# Substitutions in an antibody against ribosomal protein uL23

The target was uL23, a protein of the large ribosomal subunit of Acidithiobacillus ferrooxidans. The site combined a hydrophobic patch with charged helix residues and a loop near the C-terminus.

Target sequence: MNAERKYLVLLAPVISEKSTMVQQQANQFVFKVARDATKREIRSAVEKLFEVQVLSVQTCNYLGKEKRVGRHVGRRSSWKKAYVRLAEGSSIDYGVA

Starting antibody Fv: VH: EVQLQQSGPGLVKPSQTLSLTCAISGDSVSNTGNRWNWIRQSPSRGLEWLGRTMFISQWFNDYAVSVKSRITINPDTSKNQFSLQLNSVTPEDTAVYYCARAQLMEDSDYSRVPFDVWGQGTMVTVSS VL: QAVVTQPASVSGSPGQSITISCTGTSSDVRLMDYVSWYQQHPGKAPKLIIYEATKRASGISYRFSGSKSGNTASLTISGLQAEDEANYYCSSGRGRVSFGGGTKVTVL

Numbering runs sequentially along each chain, not by an antibody scheme. All structures and changes in binding described here were computed, not measured.

On the target, Pro13, Phe31, Leu49, Phe50, Ile92 and Tyr94 formed the patch, which the heavy-chain loop CDR-H2 covered. Heavy-chain Arg35, Arg52 and Arg112 paired with target Glu51, and CDR-H3 reached the target's N-terminal helix. This antibody was the first working design, the best so far, from which each variant was made and against which it was judged.

1. Heavy-chain Met54Leu was paired with light-chain Val97Ile. The methionine lay against target Phe50, while the valine had no stable contact. Predicted affinity was essentially unchanged, and neither substitution was kept. Leucine also met Phe50 and isoleucine stayed uninvolved, consistent with two conservative exchanges.

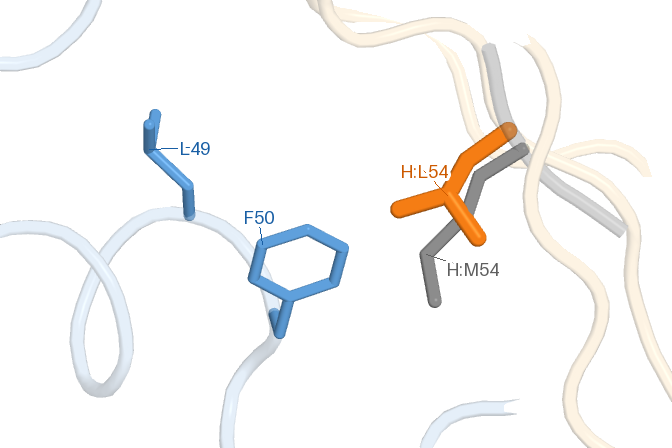
Heavy-chain Met54Leu near target Leu49 and Phe50, with the old side chain gray, the new one orange and target residues blue. Dashes in these pictures mark polar contacts in a single prediction; some don't hold up in repeat predictions, and the text doesn't count them.

2. Heavy-chain Leu104Pro and light-chain Arg96Gly replaced a leucine resting on target Leu49 and an arginine hydrogen-bonded to target Ser91. The calculation strongly disfavored the pair. It gave no reliable placement of the antibody, so new contacts could not be read. Proline restricts a backbone and glycine loosens it, so either might have disturbed its loop.

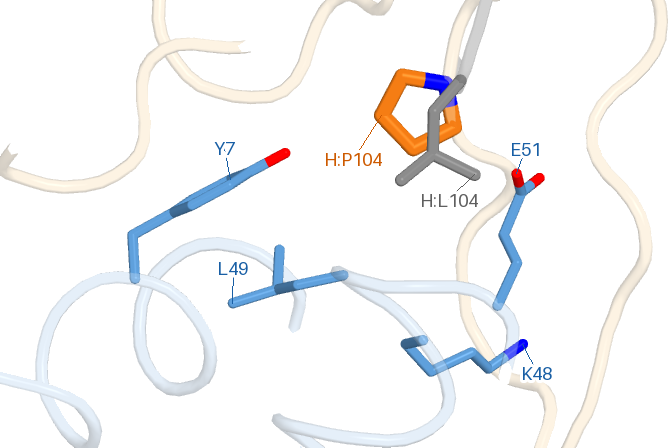
Heavy-chain Leu104Pro with target Tyr7, Lys48, Leu49 and Glu51.

3. Heavy-chain Ser57Lys and Asp107Leu changed a serine that grazed target Leu11 and an aspartate with no lasting contact. Predicted affinity increased, and this became the working design. The lysine hydrogen-bonded to the backbone of target Tyr7 and Leu10, and the leucine brushed target Ala3, which heavy-chain Tyr110 no longer rested on. Lysine's reach to backbone carbonyls may have helped, though the substitutions were not tested separately.

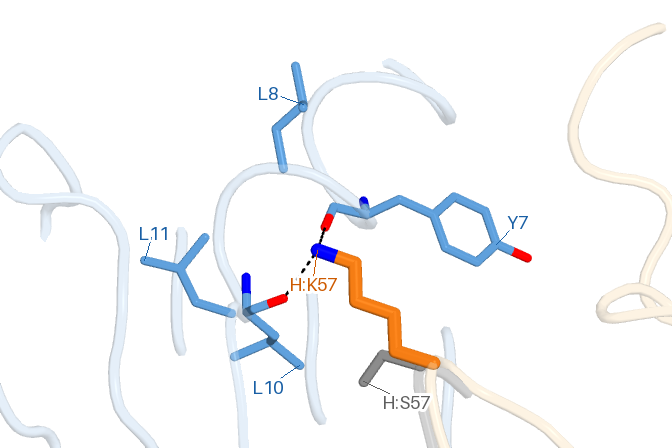
Heavy-chain Ser57Lys with target Tyr7, Leu8, Leu10 and Leu11.

4. Heavy-chain Tyr110Gly and Arg112Ser shortened two CDR-H3 residues. The tyrosine now lacked a stable contact, and the arginine formed a salt bridge with target Glu51 while lying near target Lys48. The calculation favored the variant, and both substitutions were carried forward. The glycine backbone hydrogen-bonded to Lys48 and the serine to Glu51, which also regained a salt bridge with heavy-chain Arg35. Removing a positive charge near Lys48 plausibly eased repulsion while leaving Glu51 with partners.

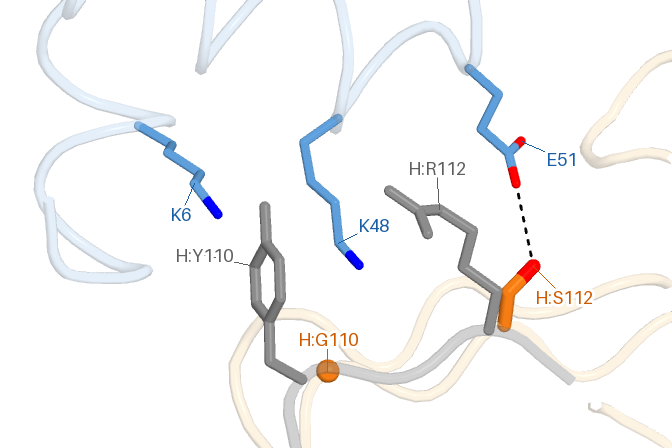
Heavy-chain Tyr110Gly and Arg112Ser with target Lys6, Lys48 and Glu51.

5. Heavy-chain Gly110Pro came with light-chain Arg94Gly. Both old residues hydrogen-bonded to target Lys48, and the arginine also leaned on target Glu51. Predicted affinity decreased sharply, and no dependable complex emerged. Proline lacks a backbone NH and cannot adopt many glycine conformations, but losing the arginine could also have mattered.

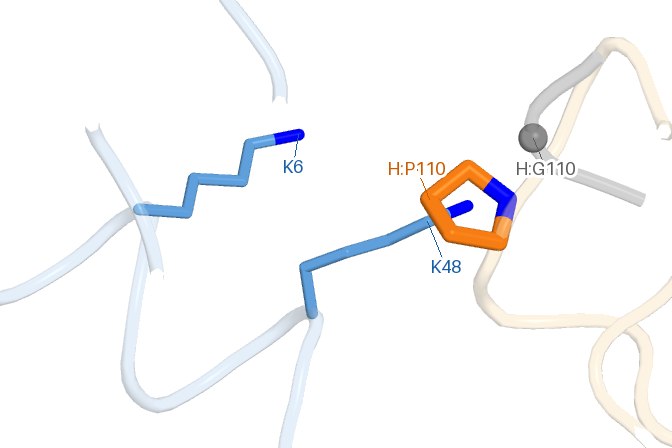
Heavy-chain Gly110Pro, overlaid on the earlier design's pose, with target Lys6 and Lys48.

6. Heavy-chain Leu104Phe and Leu107Glu altered two leucines, the first against target Lys48 and Leu49, the second by now against target Ala3, Glu4 and Tyr7. This variant was disfavored by the calculation. Phenylalanine kept the same partners, but glutamate left the helix, and heavy-chain Glu106 lost its salt bridge to target Lys6. A negative charge near target Glu4 may have been unsuitable.

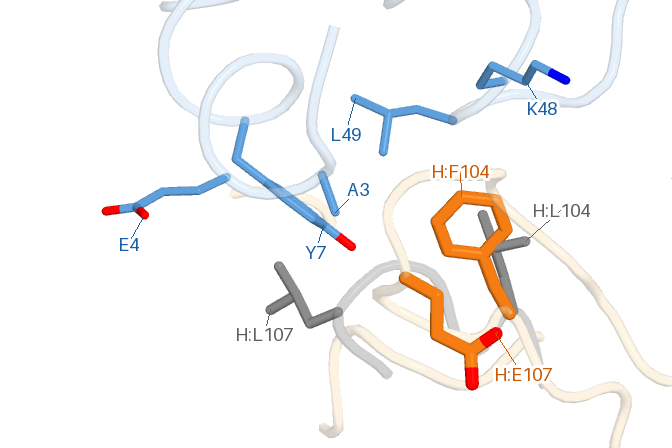
Heavy-chain Leu104Phe and Leu107Glu with target Ala3, Glu4, Tyr7, Lys48 and Leu49.

7. Heavy-chain Phe60Leu was combined with light-chain Gly95Lys. The phenylalanine sat among target Pro13, Phe31, Phe50, Ile92 and Tyr94, and the glycine just reached target Glu51. A large decrease in predicted affinity followed. Leucine retained only Phe50 and Tyr94, while lysine met target Val52 and hydrogen-bonded to the backbone of target Ser91. Those additions apparently could not offset a poorly filled patch.

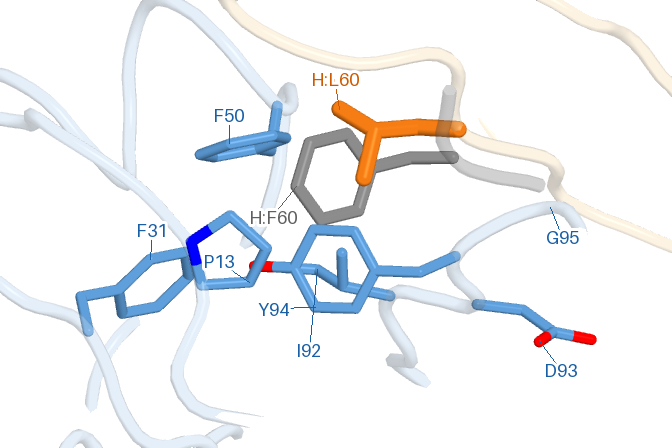
Heavy-chain Phe60Leu with target Pro13, Phe31, Phe50, Ile92 and Tyr94.

8. Heavy-chain Asn61Arg and Leu107Asn replaced an asparagine bonded backbone to backbone with target Asp93 and the leucine on target Ala3, Glu4 and Tyr7. Predicted affinity decreased. The backbone bond survived, but the new asparagine did not hold the helix, and salt bridges from heavy-chain Arg35 and Lys68 disappeared. As in variant 6, a polar residue seemed a poor substitute for this leucine.

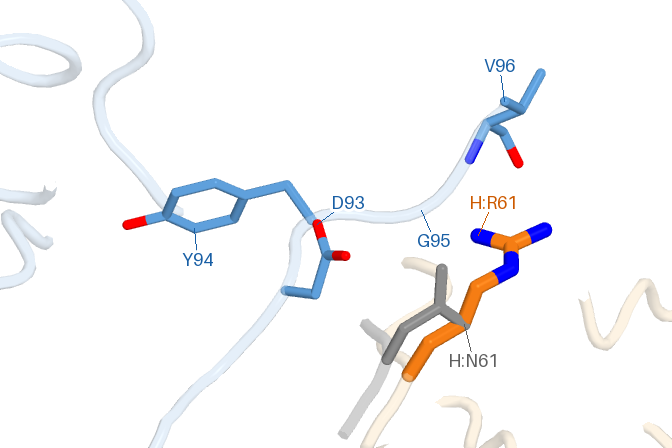
Heavy-chain Asn61Arg with target Asp93, Tyr94, Gly95 and Val96.

9. Heavy-chain Asn61Arg was next joined by heavy-chain Gly110Ala. The old residues used their backbones to bond with target Asp93 and Lys48, respectively. The calculation disfavored the combination. Arginine preserved its bond, but alanine only grazed Lys48, and heavy-chain Glu106 lost target Ala3 and Lys6. Even a methyl group may have shifted CDR-H3, although the arginine, present in two disfavored variants, could have contributed.

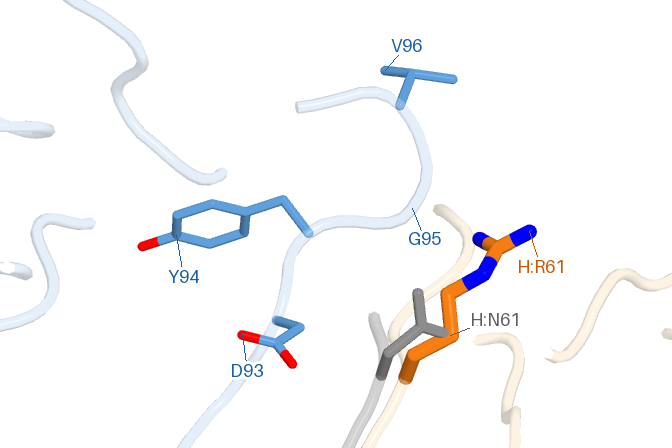
Heavy-chain Asn61Arg beside target residues Asp93 to Val96.

10. Heavy-chain Met54Leu and Gln58Asp changed a methionine now only skimming target Phe50 and a glutamine against target Pro13. Predicted affinity increased, and both entered the working design. Leucine lightly touched target Leu49 and Phe50, aspartate stayed on Pro13, and heavy-chain Lys68 replaced light-chain Arg96 in bonding to target Ser91. The neutral result of variant 1 hinted that aspartate mattered more, but the background differed and the contacts gave no clear explanation.

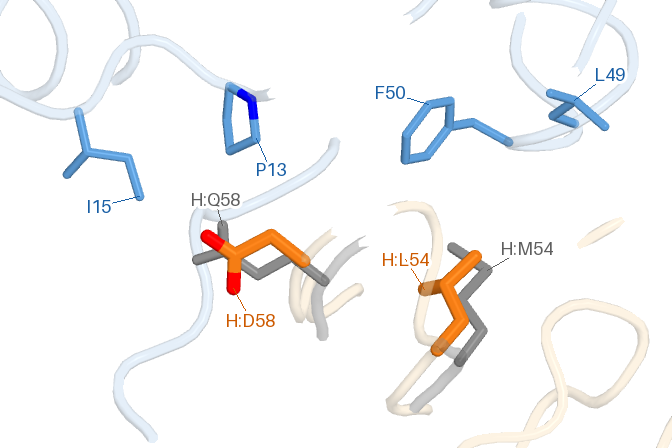
Heavy-chain Met54Leu and Gln58Asp with target Pro13, Ile15, Leu49 and Phe50.

11. Heavy-chain Phe55Tyr and light-chain Ala57Pro involved residues without persistent target contacts. The calculation showed no real preference, so the working design stood. Neither new residue engaged the target, which probably explained the indifference.

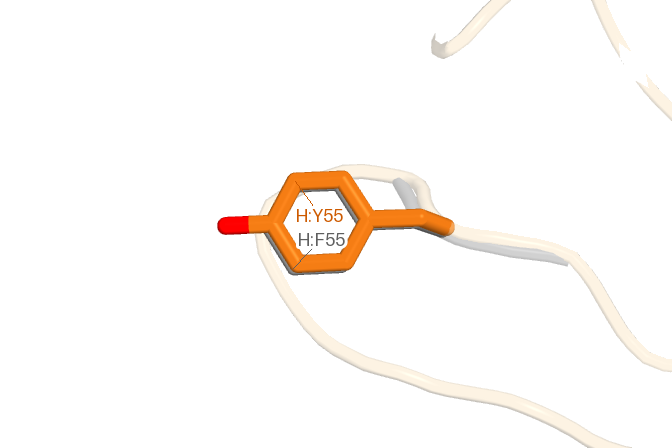
Heavy-chain Phe55Tyr, with no target residue near enough to draw.

12. Heavy-chain Phe60Leu and Gly110Arg replaced the ring in the hydrophobic patch and the glycine bonded to target Lys48. Predicted affinity decreased greatly. The antibody could not be placed with confidence. Reduced packing and a new positive charge near Lys48 were both plausible causes.

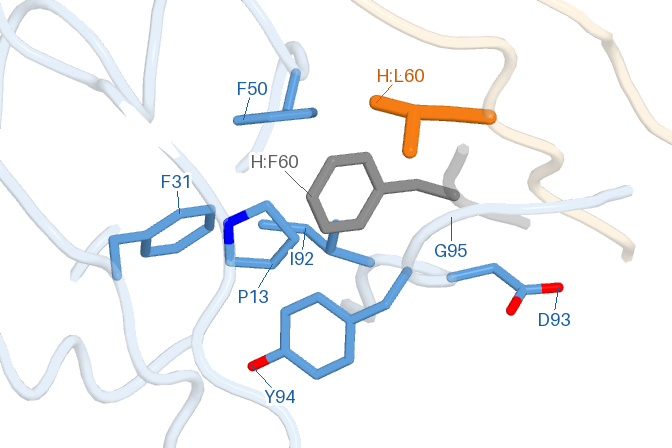
Heavy-chain Phe60Leu among target Pro13, Phe31, Phe50, Ile92 and Tyr94.

13. Light-chain Arg94Lys and Gly95Phe altered CDR-L3. The arginine, close to target Lys48, now bonded to the backbone of target Glu47 and rested on target Glu51, which the glycine grazed. The pair was disfavored by the calculation. Lysine kept only a faint touch on Glu51, while phenylalanine spread over target Glu51, Val52 and Gln53. The added packing may not have repaid the loss of arginine's hydrogen bond.

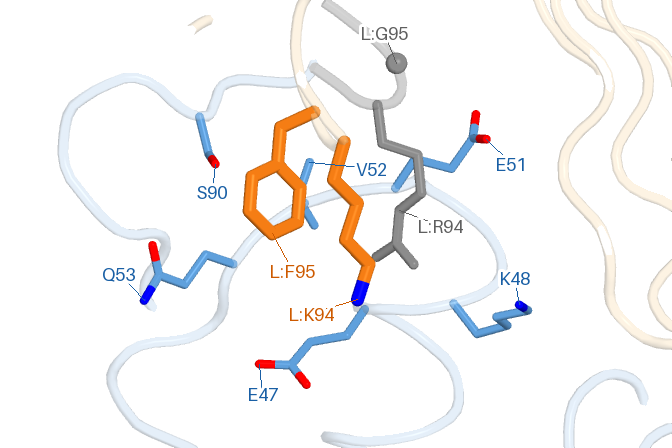
Light-chain Arg94Lys and Gly95Phe with target Glu47, Lys48, Glu51, Val52 and Gln53.

14. Heavy-chain Asp58Asn and Phe60Leu changed two residues touching target Pro13, with the phenylalanine also spanning the wider patch. Predicted affinity decreased. Asparagine remained on Pro13, but leucine reached only target Phe50, Ile92 and Tyr94. As in variant 7, it missed target Pro13 and Phe31, suggesting that it was too small.

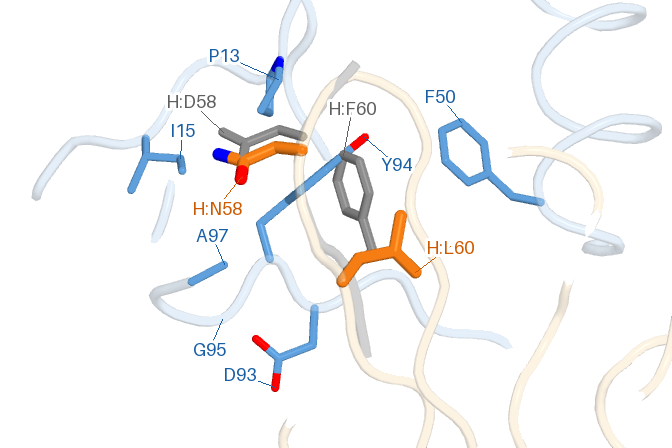
Heavy-chain Asp58Asn and Phe60Leu with target Pro13, Ile15, Phe50 and Tyr94.

15. Heavy-chain Arg52Gln accompanied light-chain Arg96Lys. The first arginine paired with target Glu51 and bonded to the backbone of target Phe50, while the second brushed target Gly89 and Ser91. The calculation heavily disfavored this variant and yielded no trustworthy arrangement. Neutral glutamine cannot form a salt bridge, which made it the likelier cause, though unproven.

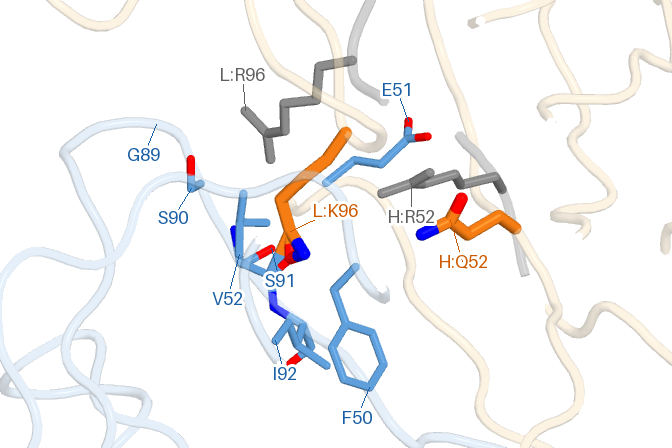
Heavy-chain Arg52Gln and light-chain Arg96Lys with target Phe50, Glu51, Gly89 and Ser91.

16. Heavy-chain Leu54Lys and Phe60Tyr changed the leucine lightly touching target Leu49 and Phe50 and the ring within the patch. Predicted affinity decreased steeply. Tyrosine nevertheless kept all the ring's partners and lysine lay on Phe50, so the contacts did not explain the result. Burying a charge or a hydroxyl on a nonpolar surface may have been costly, since both must shed water.

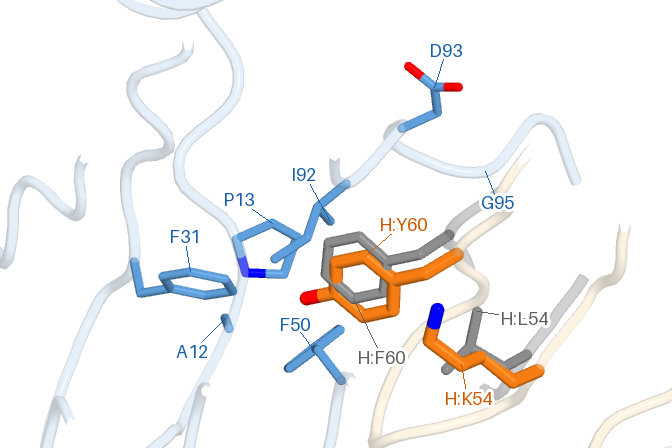
Heavy-chain Leu54Lys and Phe60Tyr with target Pro13, Phe31, Phe50 and Ile92.

17. Heavy-chain Ser112Arg and light-chain Arg96Met replaced the serine bonded to target Glu51 and the arginine skimming target Gly89 and Ser91. The variant was strongly disfavored by the calculation. The restored arginine formed a salt bridge with Glu51 and methionine met target Gly89 and Ser90, but heavy-chain Glu106 lost target Ala3 and Lys6. Together with variant 4, this suggested that arginine here cost CDR-H3 more than its salt bridge returned.

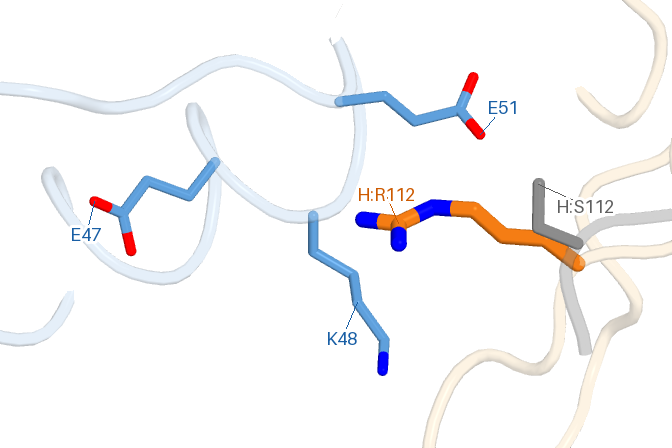
Heavy-chain Ser112Arg with target Glu47, Lys48 and Glu51.

18. Heavy-chain Gly110Ser and Ser112Asn changed the residues hydrogen-bonded to target Lys48 and Glu51, respectively. Predicted affinity decreased. Both bonds vanished, and heavy-chain Glu106 again parted from target Ala3 and Lys6. This stretch of loop seemed to have little room for larger side chains.

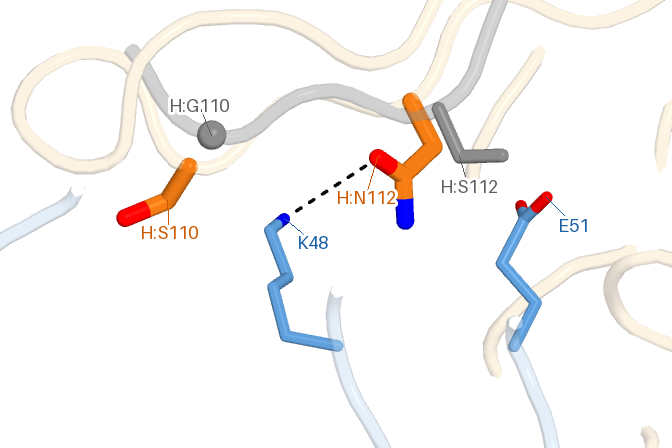
Heavy-chain Gly110Ser and Ser112Asn with target Lys48 and Glu51.

The best design overall was variant 10, carrying heavy-chain Met54Leu, Ser57Lys, Gln58Asp, Asp107Leu, Tyr110Gly and Arg112Ser with an unchanged light chain. The calculation favored it greatly over the start and modelled its interface with confidence.

Final sequence: VH: EVQLQQSGPGLVKPSQTLSLTCAISGDSVSNTGNRWNWIRQSPSRGLEWLGRTLFIKDWFNDYAVSVKSRITINPDTSKNQFSLQLNSVTPEDTAVYYCARAQLMELSDGSSVPFDVWGQGTMVTVSS VL: QAVVTQPASVSGSPGQSITISCTGTSSDVRLMDYVSWYQQHPGKAPKLIIYEATKRASGISYRFSGSKSGNTASLTISGLQAEDEANYYCSSGRGRVSFGGGTKVTVL

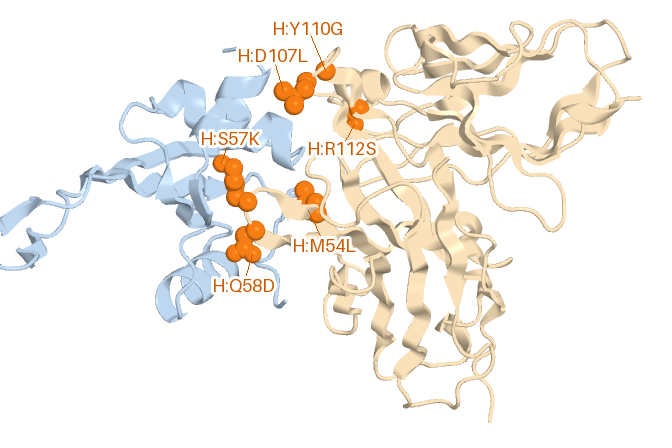
The final complex, with the target pale blue, the antibody pale orange and side chains that differ from the start as orange spheres.

Because substitutions came in pairs, the preferences at single positions remained inferences. On the target's hydrophobic patch, the predictions favored phenylalanine at heavy-chain 60, with nonpolar neighbors at 54 and 56. Around it, heavy-chain Lys57 reached the target backbone, and heavy-chain Trp59 and Asn61 paired through their own backbones with the target's C-terminal loop.

At target Glu51, the favored arrangement kept heavy-chain Arg35 and Arg52 and light-chain Arg94, with a small hydrogen-bonding serine at heavy-chain 112. Beside target Lys48, the predictions preferred glycine at heavy-chain 110. Along the target's N-terminal helix, they preferred nonpolar heavy-chain Leu107, with heavy-chain Glu106 positioned to pair with target Lys6 and Lys48.

The changes to avoid, by these predictions, were shrinking the heavy-chain 60 ring, adding polar groups at heavy-chain 54, 60 or 107, neutralizing heavy-chain Arg52, putting proline at heavy-chain 104 or 110, and adding bulk or positive charge at heavy-chain 110 and 112.